# Editing a minibinder against thiamine-phosphate synthase

The target is thiamine-phosphate synthase.

Target sequence: MQYPDRSAYPDRNAYPDRFYPVVDTLDWVRRLTGLGVGTVQLRAKDLNDGEALQLVSDALEIVKDTPVRLVVNDYWRAAIVAGAKHLHLGQEDLATADVHEIRKAGLTLGLSTHDDAELETALAAEPDYIALGPIFPTTLKAMRFAPQGIPKITEWKQRVGNIPLVAIGGIKLEQAPEIYAAGADSIAVVSDITQNPDPDARVKAWLDQMIEPA

Starting binder sequence: SKVDWDQLLDEAKEAKSVDEIIEVVKKFVPGKDAEEYKNKLTKYLKENPVSEKTGKLFAMLFIYDLKYRLKQ

This is the structural model for those sequences.
Amino acid sequence: MQYPDRSAYPDRNAYPDRFYPVVDTLDWVRRLTGLGVGTVQLRAKDLNDGEALQLVSDALEIVKDTPVRLVVNDYWRAAIVAGAKHLHLGQEDLATADVHEIRKAGLTLGLSTHDDAELETALAAEPDYIALGPIFPTTLKAMRFAPQGIPKITEWKQRVGNIPLVAIGGIKLEQAPEIYAAGADSIAVVSDITQNPDPDARVKAWLDQMIEPA
Amino acid sequence: SKVDWDQLLDEAKEAKSVDEIIEVVKKFVPGKDAEEYKNKLTKYLKENPVSEKTGKLFAMLFIYDLKYRLKQ
């Protein structure tokens, strides 16, 4: 697979990238890789360990000779065994995960947070990034949490300091400038891409937004 | 139990085949538990034919399964 030239994008070594799509299939991983996305989360639910291992192994093969940072969601044993480099966990999975093994394997760790208690727990694990959500109403997650709103992004950024902050939940391209201005370092995007009638054009629009003005 | 899981995993990563990984597990894990590991892995791979490379990944995954069952 040929990876597009991204020489015009600022700070391509930042992790996660400012645009951070989250998808649930190998076809989406392949599609986003071909469009030049720098960070992609693979989030597939309800897999057993063997299914997760096969899926993660196949996704790693897709991104193998590219600079794409593949982030595996939830399946930390499969991520370790398959040789993934980046892991994302929610609070429930963090409570049962073997953080010692995750660290020994050298994986980066990103953690979801939804309230003050979860943020304190996540910070104690010394993560490579913190995610805050949902920012706006969304139908893609169970509605256990009220939308956080944009002011919460600024509060979280002050509390996480130099740890990268990812905003997620109900965010569309048109809101991105306000989300970044509030303090988010990265925006995780699901439905604005996966449910868009022209996802290739939408991905390119997200990527173009990151280019510095001439 | 006093299994040196770190050393077991380090040696298993260097093994060249599924059979070699099984022998590493037998070296570190008491006989009954090592036999259960072998039987579970062998049955799984028979039901899910894969390349030797992929089979080694499943063998490694089953070591983690064994580790967490024995630590309870």

All structures and binding effects described here were predicted by computation, and none were measured.

## 1. D6A

The first candidate carried D6A, in the binder's first helix. The original aspartate formed a salt bridge with target K104 while sitting near the like-charged target E101.

The complex was predicted to be looser than with the starting design, which remained the baseline. The model could not place this binder with confidence. Alanine cannot form a salt bridge, and that loss probably outweighed any relief from repulsion.

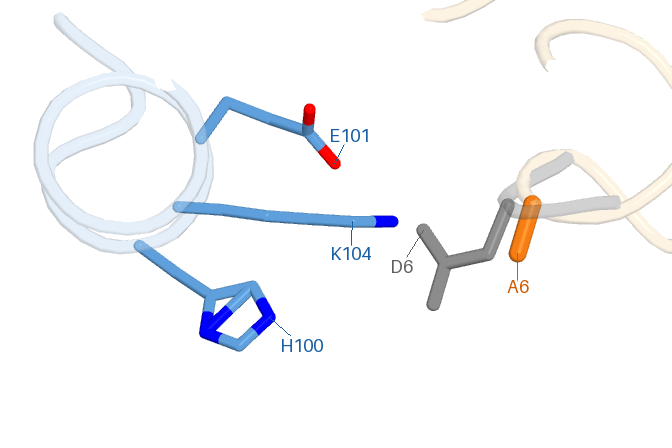
Binder edit D6A near target H100, E101 and K104, with the old side chain in gray, the new one in orange and target residues in blue. Only one of the repeated predictions is pictured each time, with dashes for its possible hydrogen bonds; the description keeps to bonds found in a majority of the models.

## 2. D6I

D6I replaced the same aspartate, the partner of target K104, with a branched hydrophobic residue.

This variant lost predicted affinity and was dropped. Its placement was again uncertain, but the result suggested that nonpolar bulk was no substitute for charge at this polar patch.

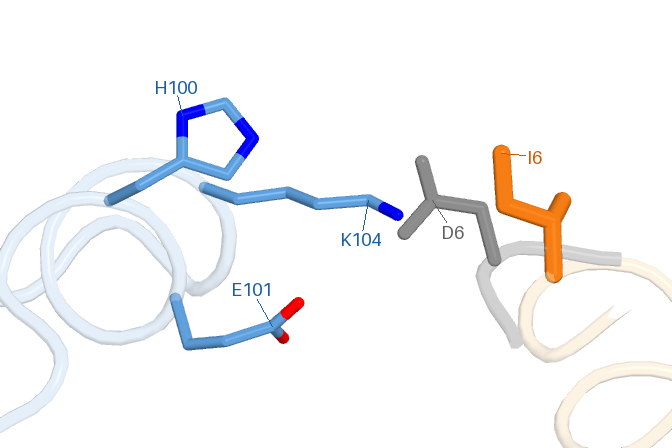
Binder edit D6I beside target H100, E101 and K104.

## 3. L57M

L57M changed a leucine in the binder's fourth helix that rested against target L53 and V81.

The binder's modelled hold was about the same, so the baseline stood. Methionine kept both contacts and also reached target A82. One flexible hydrophobic side chain apparently served as well as another.

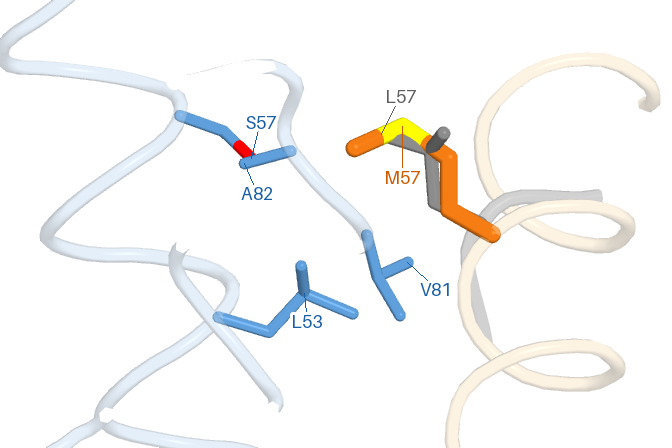
Binder edit L57M with target L53, S57, V81 and A82.

## 4. V50S

V50S edited a binder loop, where the valine had no consistent contact with the target.

With V50S in place, the target was predicted to be engaged better, and this candidate became the baseline. Serine made no lasting contact either, so the contacts did not explain the gain. A small polar residue may simply have suited the loop.

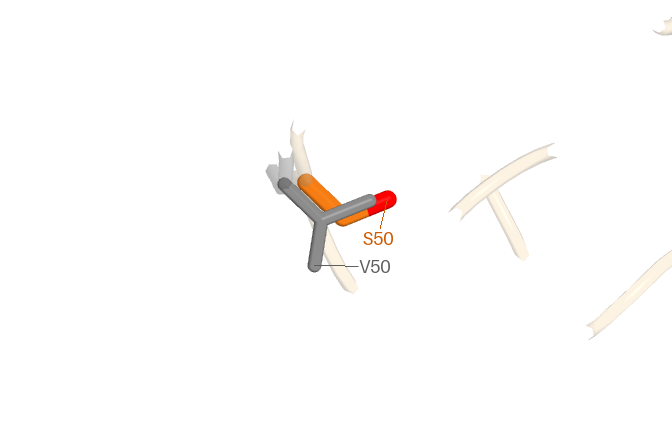
Binder edit V50S, with no target residue near enough to draw.

## 5. D65Q

D65Q swapped an aspartate on the binder's fourth helix for a neutral amide. The aspartate lay close to another negative charge, target D49.

The computed complex was far looser than with the baseline, and the edit was set aside. No reliable binding arrangement emerged. Removing a like-charge pairing would ordinarily help, and the cause of the loss was unclear.

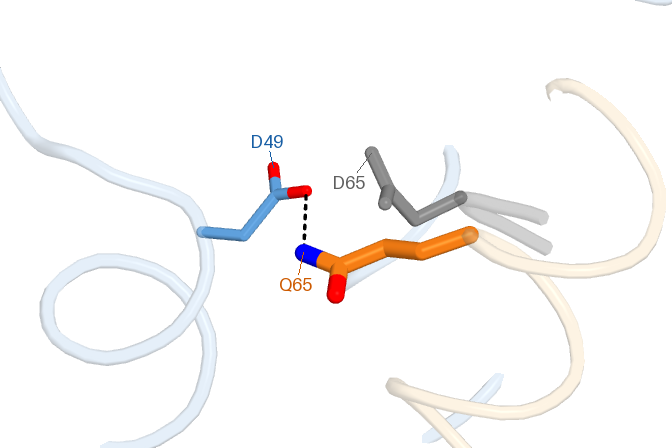
Binder edit D65Q next to target D49.

## 6. L61V

L61V shortened a leucine on the binder's fourth helix that nestled among target D49, L53, R77 and V81.

The variant suffered a large drop in predicted affinity, leaving the baseline as it was. The model found no convincing way to seat it. Valine has less reach than leucine and is less at home in a helix, so it may have left this central spot poorly filled.

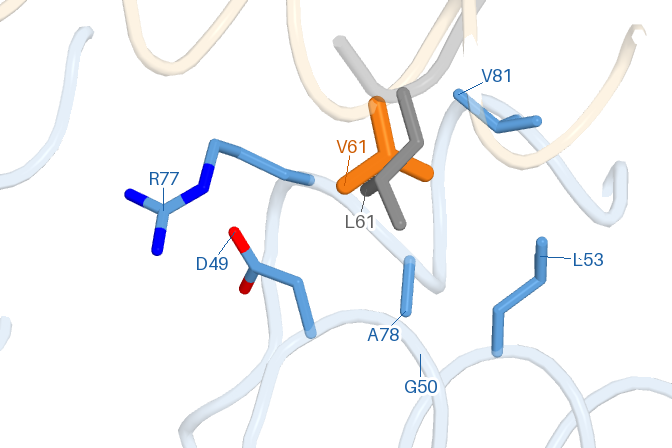
Binder edit L61V among target D49, G50, L53, R77, A78 and V81.

## 7. L57K and Y68T

This candidate combined L57K and Y68T, both on the binder's fourth helix. In the baseline carrying V50S, L57 touched target V81 and Y68 lay against target T96.

The binder's predicted hold was much stronger, and both edits were carried forward. K57 still leaned on V81, presumably through the hydrocarbon part of its side chain, while T68 formed a hydrogen bond to target R77. The smaller polar residue may have fitted better beside that arginine, but neither edit was tested alone, so the credit belonged to the pair.

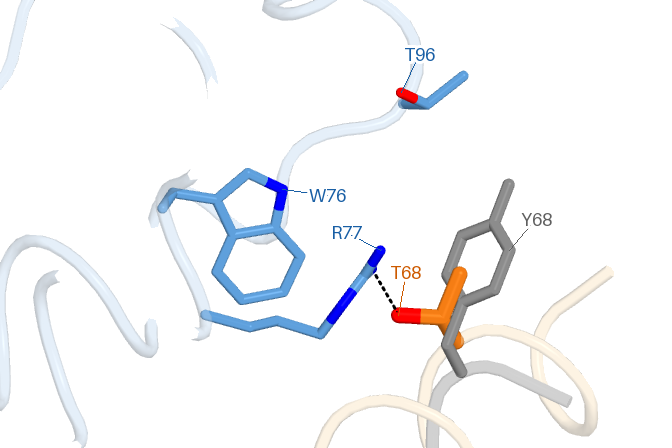
Binder edit Y68T near target W76, R77 and T96.

## 8. F58Y

F58Y added a hydroxyl to a ring on the binder's fourth helix that lay over target G50 and L53.

The target was engaged about as well as by the baseline in the model, and the edit was not kept. Tyrosine retained the L53 contact but not the one with G50. Either aromatic ring seemed adequate for covering the leucine.

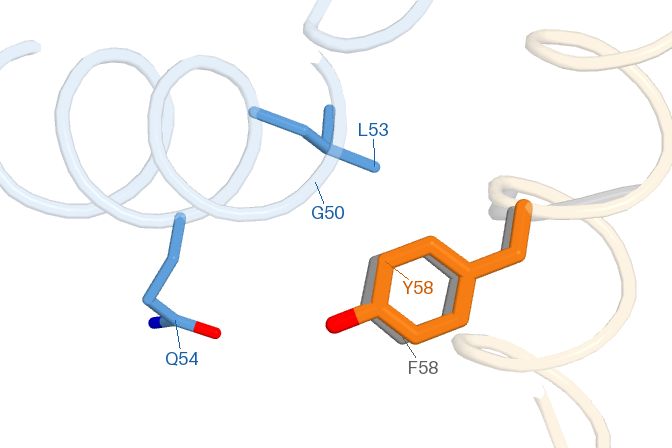
Binder edit F58Y with target G50, L53 and Q54.

## 9. D6E

D6E lengthened the binder's aspartate by one carbon while keeping its charge. In this baseline, D6 bridged to target K104, hydrogen-bonded to target H100 and sat near target E101.

The complex was predicted to be looser, so the aspartate stayed. Glutamate preserved the salt bridge but lost the H100 bond, and the bond from binder T68 to target R77 also disappeared. Charge alone did not seem sufficient: the longer side chain may have shifted how the binder sat.

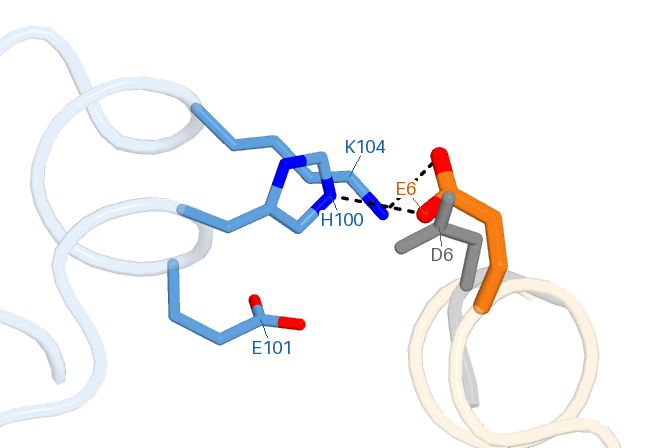
Binder edit D6E beside target H100, E101 and K104.

## 10. D65Q

D65Q was tried again, now on the baseline that included L57K and Y68T. Binder D65 still faced the like charge of target D49.

This time the variant gained predicted affinity and became the baseline. Q65 packed against D49 and hydrogen-bonded to it. Elsewhere, binder K13 came near the like-charged target K104, and binder F58 lost touch with target G50.

Trading repulsion for a hydrogen bond plausibly explained the gain. Since the same edit had fared so poorly before, its benefit seemed to depend on the residues at binder positions 57 and 68.

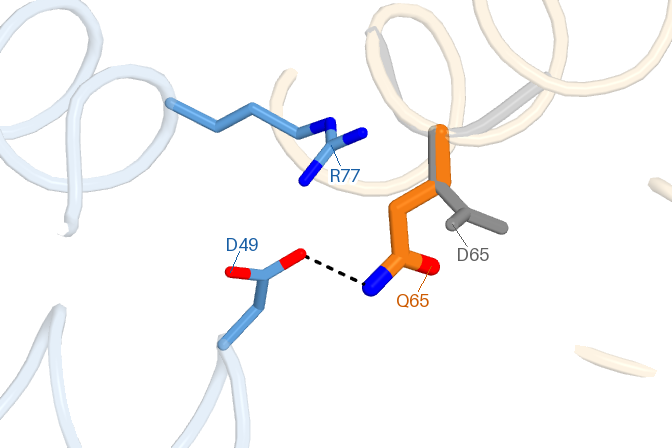
Binder edit D65Q with target D49 and R77.

## 11. R69E

R69E reversed a charge on the binder's fourth helix. The arginine had no persistent partner on the target.

The binder's computed hold was far weaker, and the edit was discarded. E69 found no partner either, but other binder contacts rearranged. Y44 gained packing and a hydrogen bond with target D49, and Y64 reached target W76. Meanwhile, D6 lost its bond to target H100 and its backbone bond to target K104, and D10 lost its salt bridge to K104.

The reversal may have tilted the binder away from the first helix's contacts, perhaps because an added negative charge was unwelcome near the target's acidic residues.

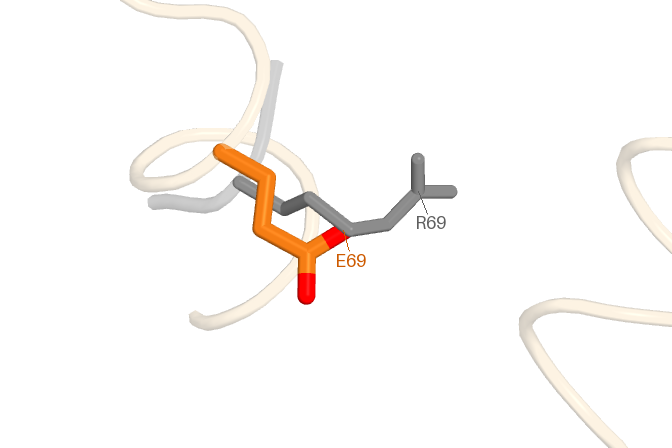
Binder edit R69E, with no target residue close enough to show.

## 12. V3I

V3I slightly enlarged a loop residue near the binder's N-terminus that had no regular contact with the target.

Predicted engagement matched that of the baseline, which was retained. Isoleucine also stayed clear of the target, as expected for a mild swap outside the interface.

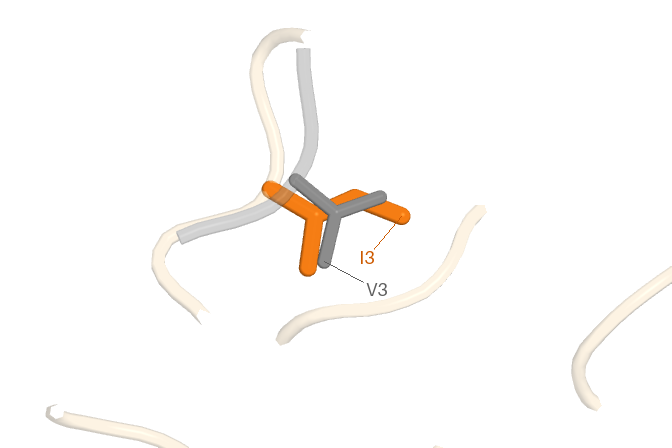
Binder edit V3I, with no target residue in drawing range.

## 13. D6Y and L61Y

This candidate introduced both D6Y and L61Y. Binder D6 had hydrogen-bonded to target H100 and held target K104 through a salt bridge and a backbone bond. Binder L61 had sat among target D49, L53, R77 and V81.

The modelled complex was far looser, with no dependable placement, and neither edit was kept. Tyrosine removed the charge at position 6 and may have crowded position 61, though the two effects could not be separated.

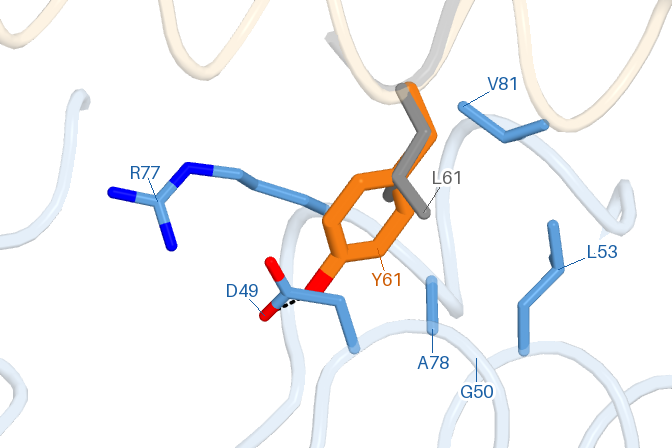
Binder edit L61Y among target D49, G50, L53, R77, A78 and V81.

## 14. Q7K

Q7K added a positive charge to the binder's first helix, replacing a glutamine that did not consistently touch the target.

The variant kept roughly the same predicted affinity, and the baseline stood. Lysine made no stable contact. Binder F58 regained target G50 while binder D6 lost its backbone bond to target K104, shifts that were apparently minor or offsetting.

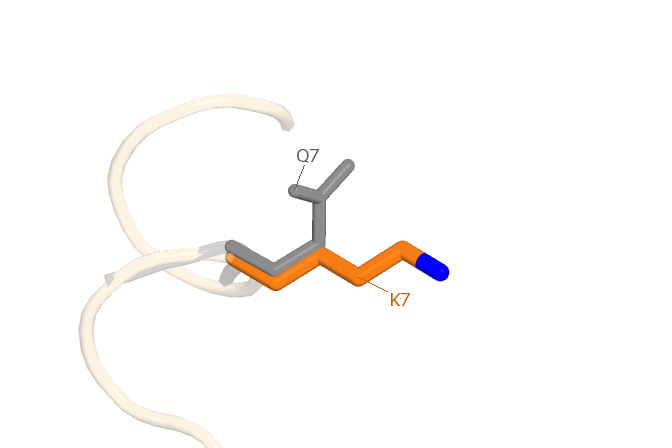
Binder edit Q7K, with no target residue near enough to appear.

## 15. D6F and K67Q

D6F and K67Q together removed two binder charges. D6 had bonded to target H100 and K104. K67, on the fourth helix, had formed salt bridges with target D98 and E101 and also packed against E101.

The predicted hold was much weaker, so both edits were dropped. The binder's position on the target was uncertain. Losing charge pairing on both helices was a likely cause, but K67Q was never tested alone and its share remained unknown.

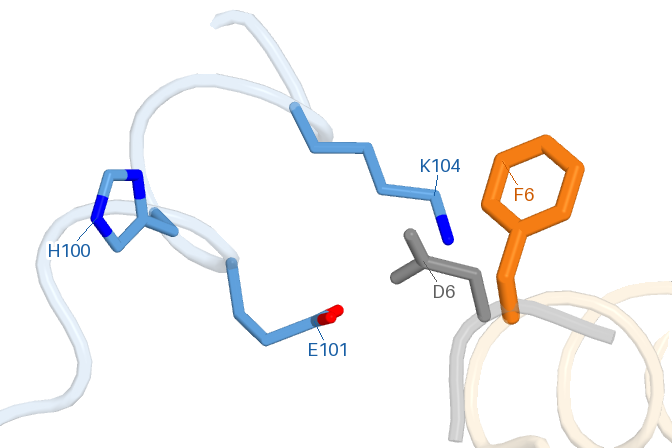
Binder edit D6F beside target H100, E101 and K104.

## 16. S51D

S51D placed an acid in a binder loop, where the serine had no sustained contact with the target.

In the model, the target was engaged about as well as before, and the edit was not adopted. D51 likewise stayed off the target. Binder K71 gained a salt bridge with target D98, without any evident benefit.

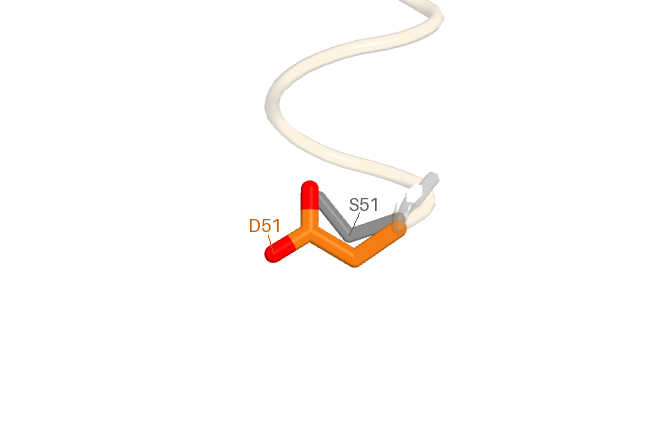
Binder edit S51D, with no target residue close enough to draw.

## What the predictions favored

The best design was candidate 10, carrying V50S, L57K, D65Q and Y68T. It was predicted to bind far better than the starting design, with a confidently modelled interface.

Final binder sequence: SKVDWDQLLDEAKEAKSVDEIIEVVKKFVPGKDAEEYKNKLTKYLKENPSSEKTGKKFAMLFIYQLKTRLKQ

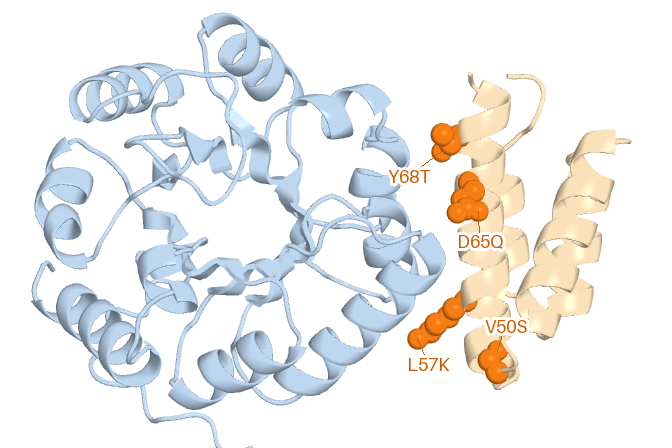
The whole final complex, with the target in pale blue, the binder in pale orange and side chains that differ from the start as orange spheres.

The predictions favored hydrophobic packing from the binder's fourth helix onto target L53, I80 and V81. Leucine at binder position 61 sat at the center, supported by M60 and Y64, neither of which was varied. Position 58 accepted either aromatic tried, and position 57 accommodated long side chains that reached V81.

Around that core, the favored binder residues were polar and matched to their partners. Aspartate at position 6 met target H100 and K104, D10 also paired with K104, and K67 bridged target D98 and E101. Threonine at 68, introduced with K57, bonded to target R77. Glutamine at 65 suited target D49, but helped only once that pair was present. Away from the interface, serine was preferred to valine at 50.

The predictions argued against replacing binder D6, even with glutamate, against shrinking L61 to valine and probably against enlarging it to tyrosine. They also disfavored an acid at binder position 69, even though that position made no lasting contact with the target.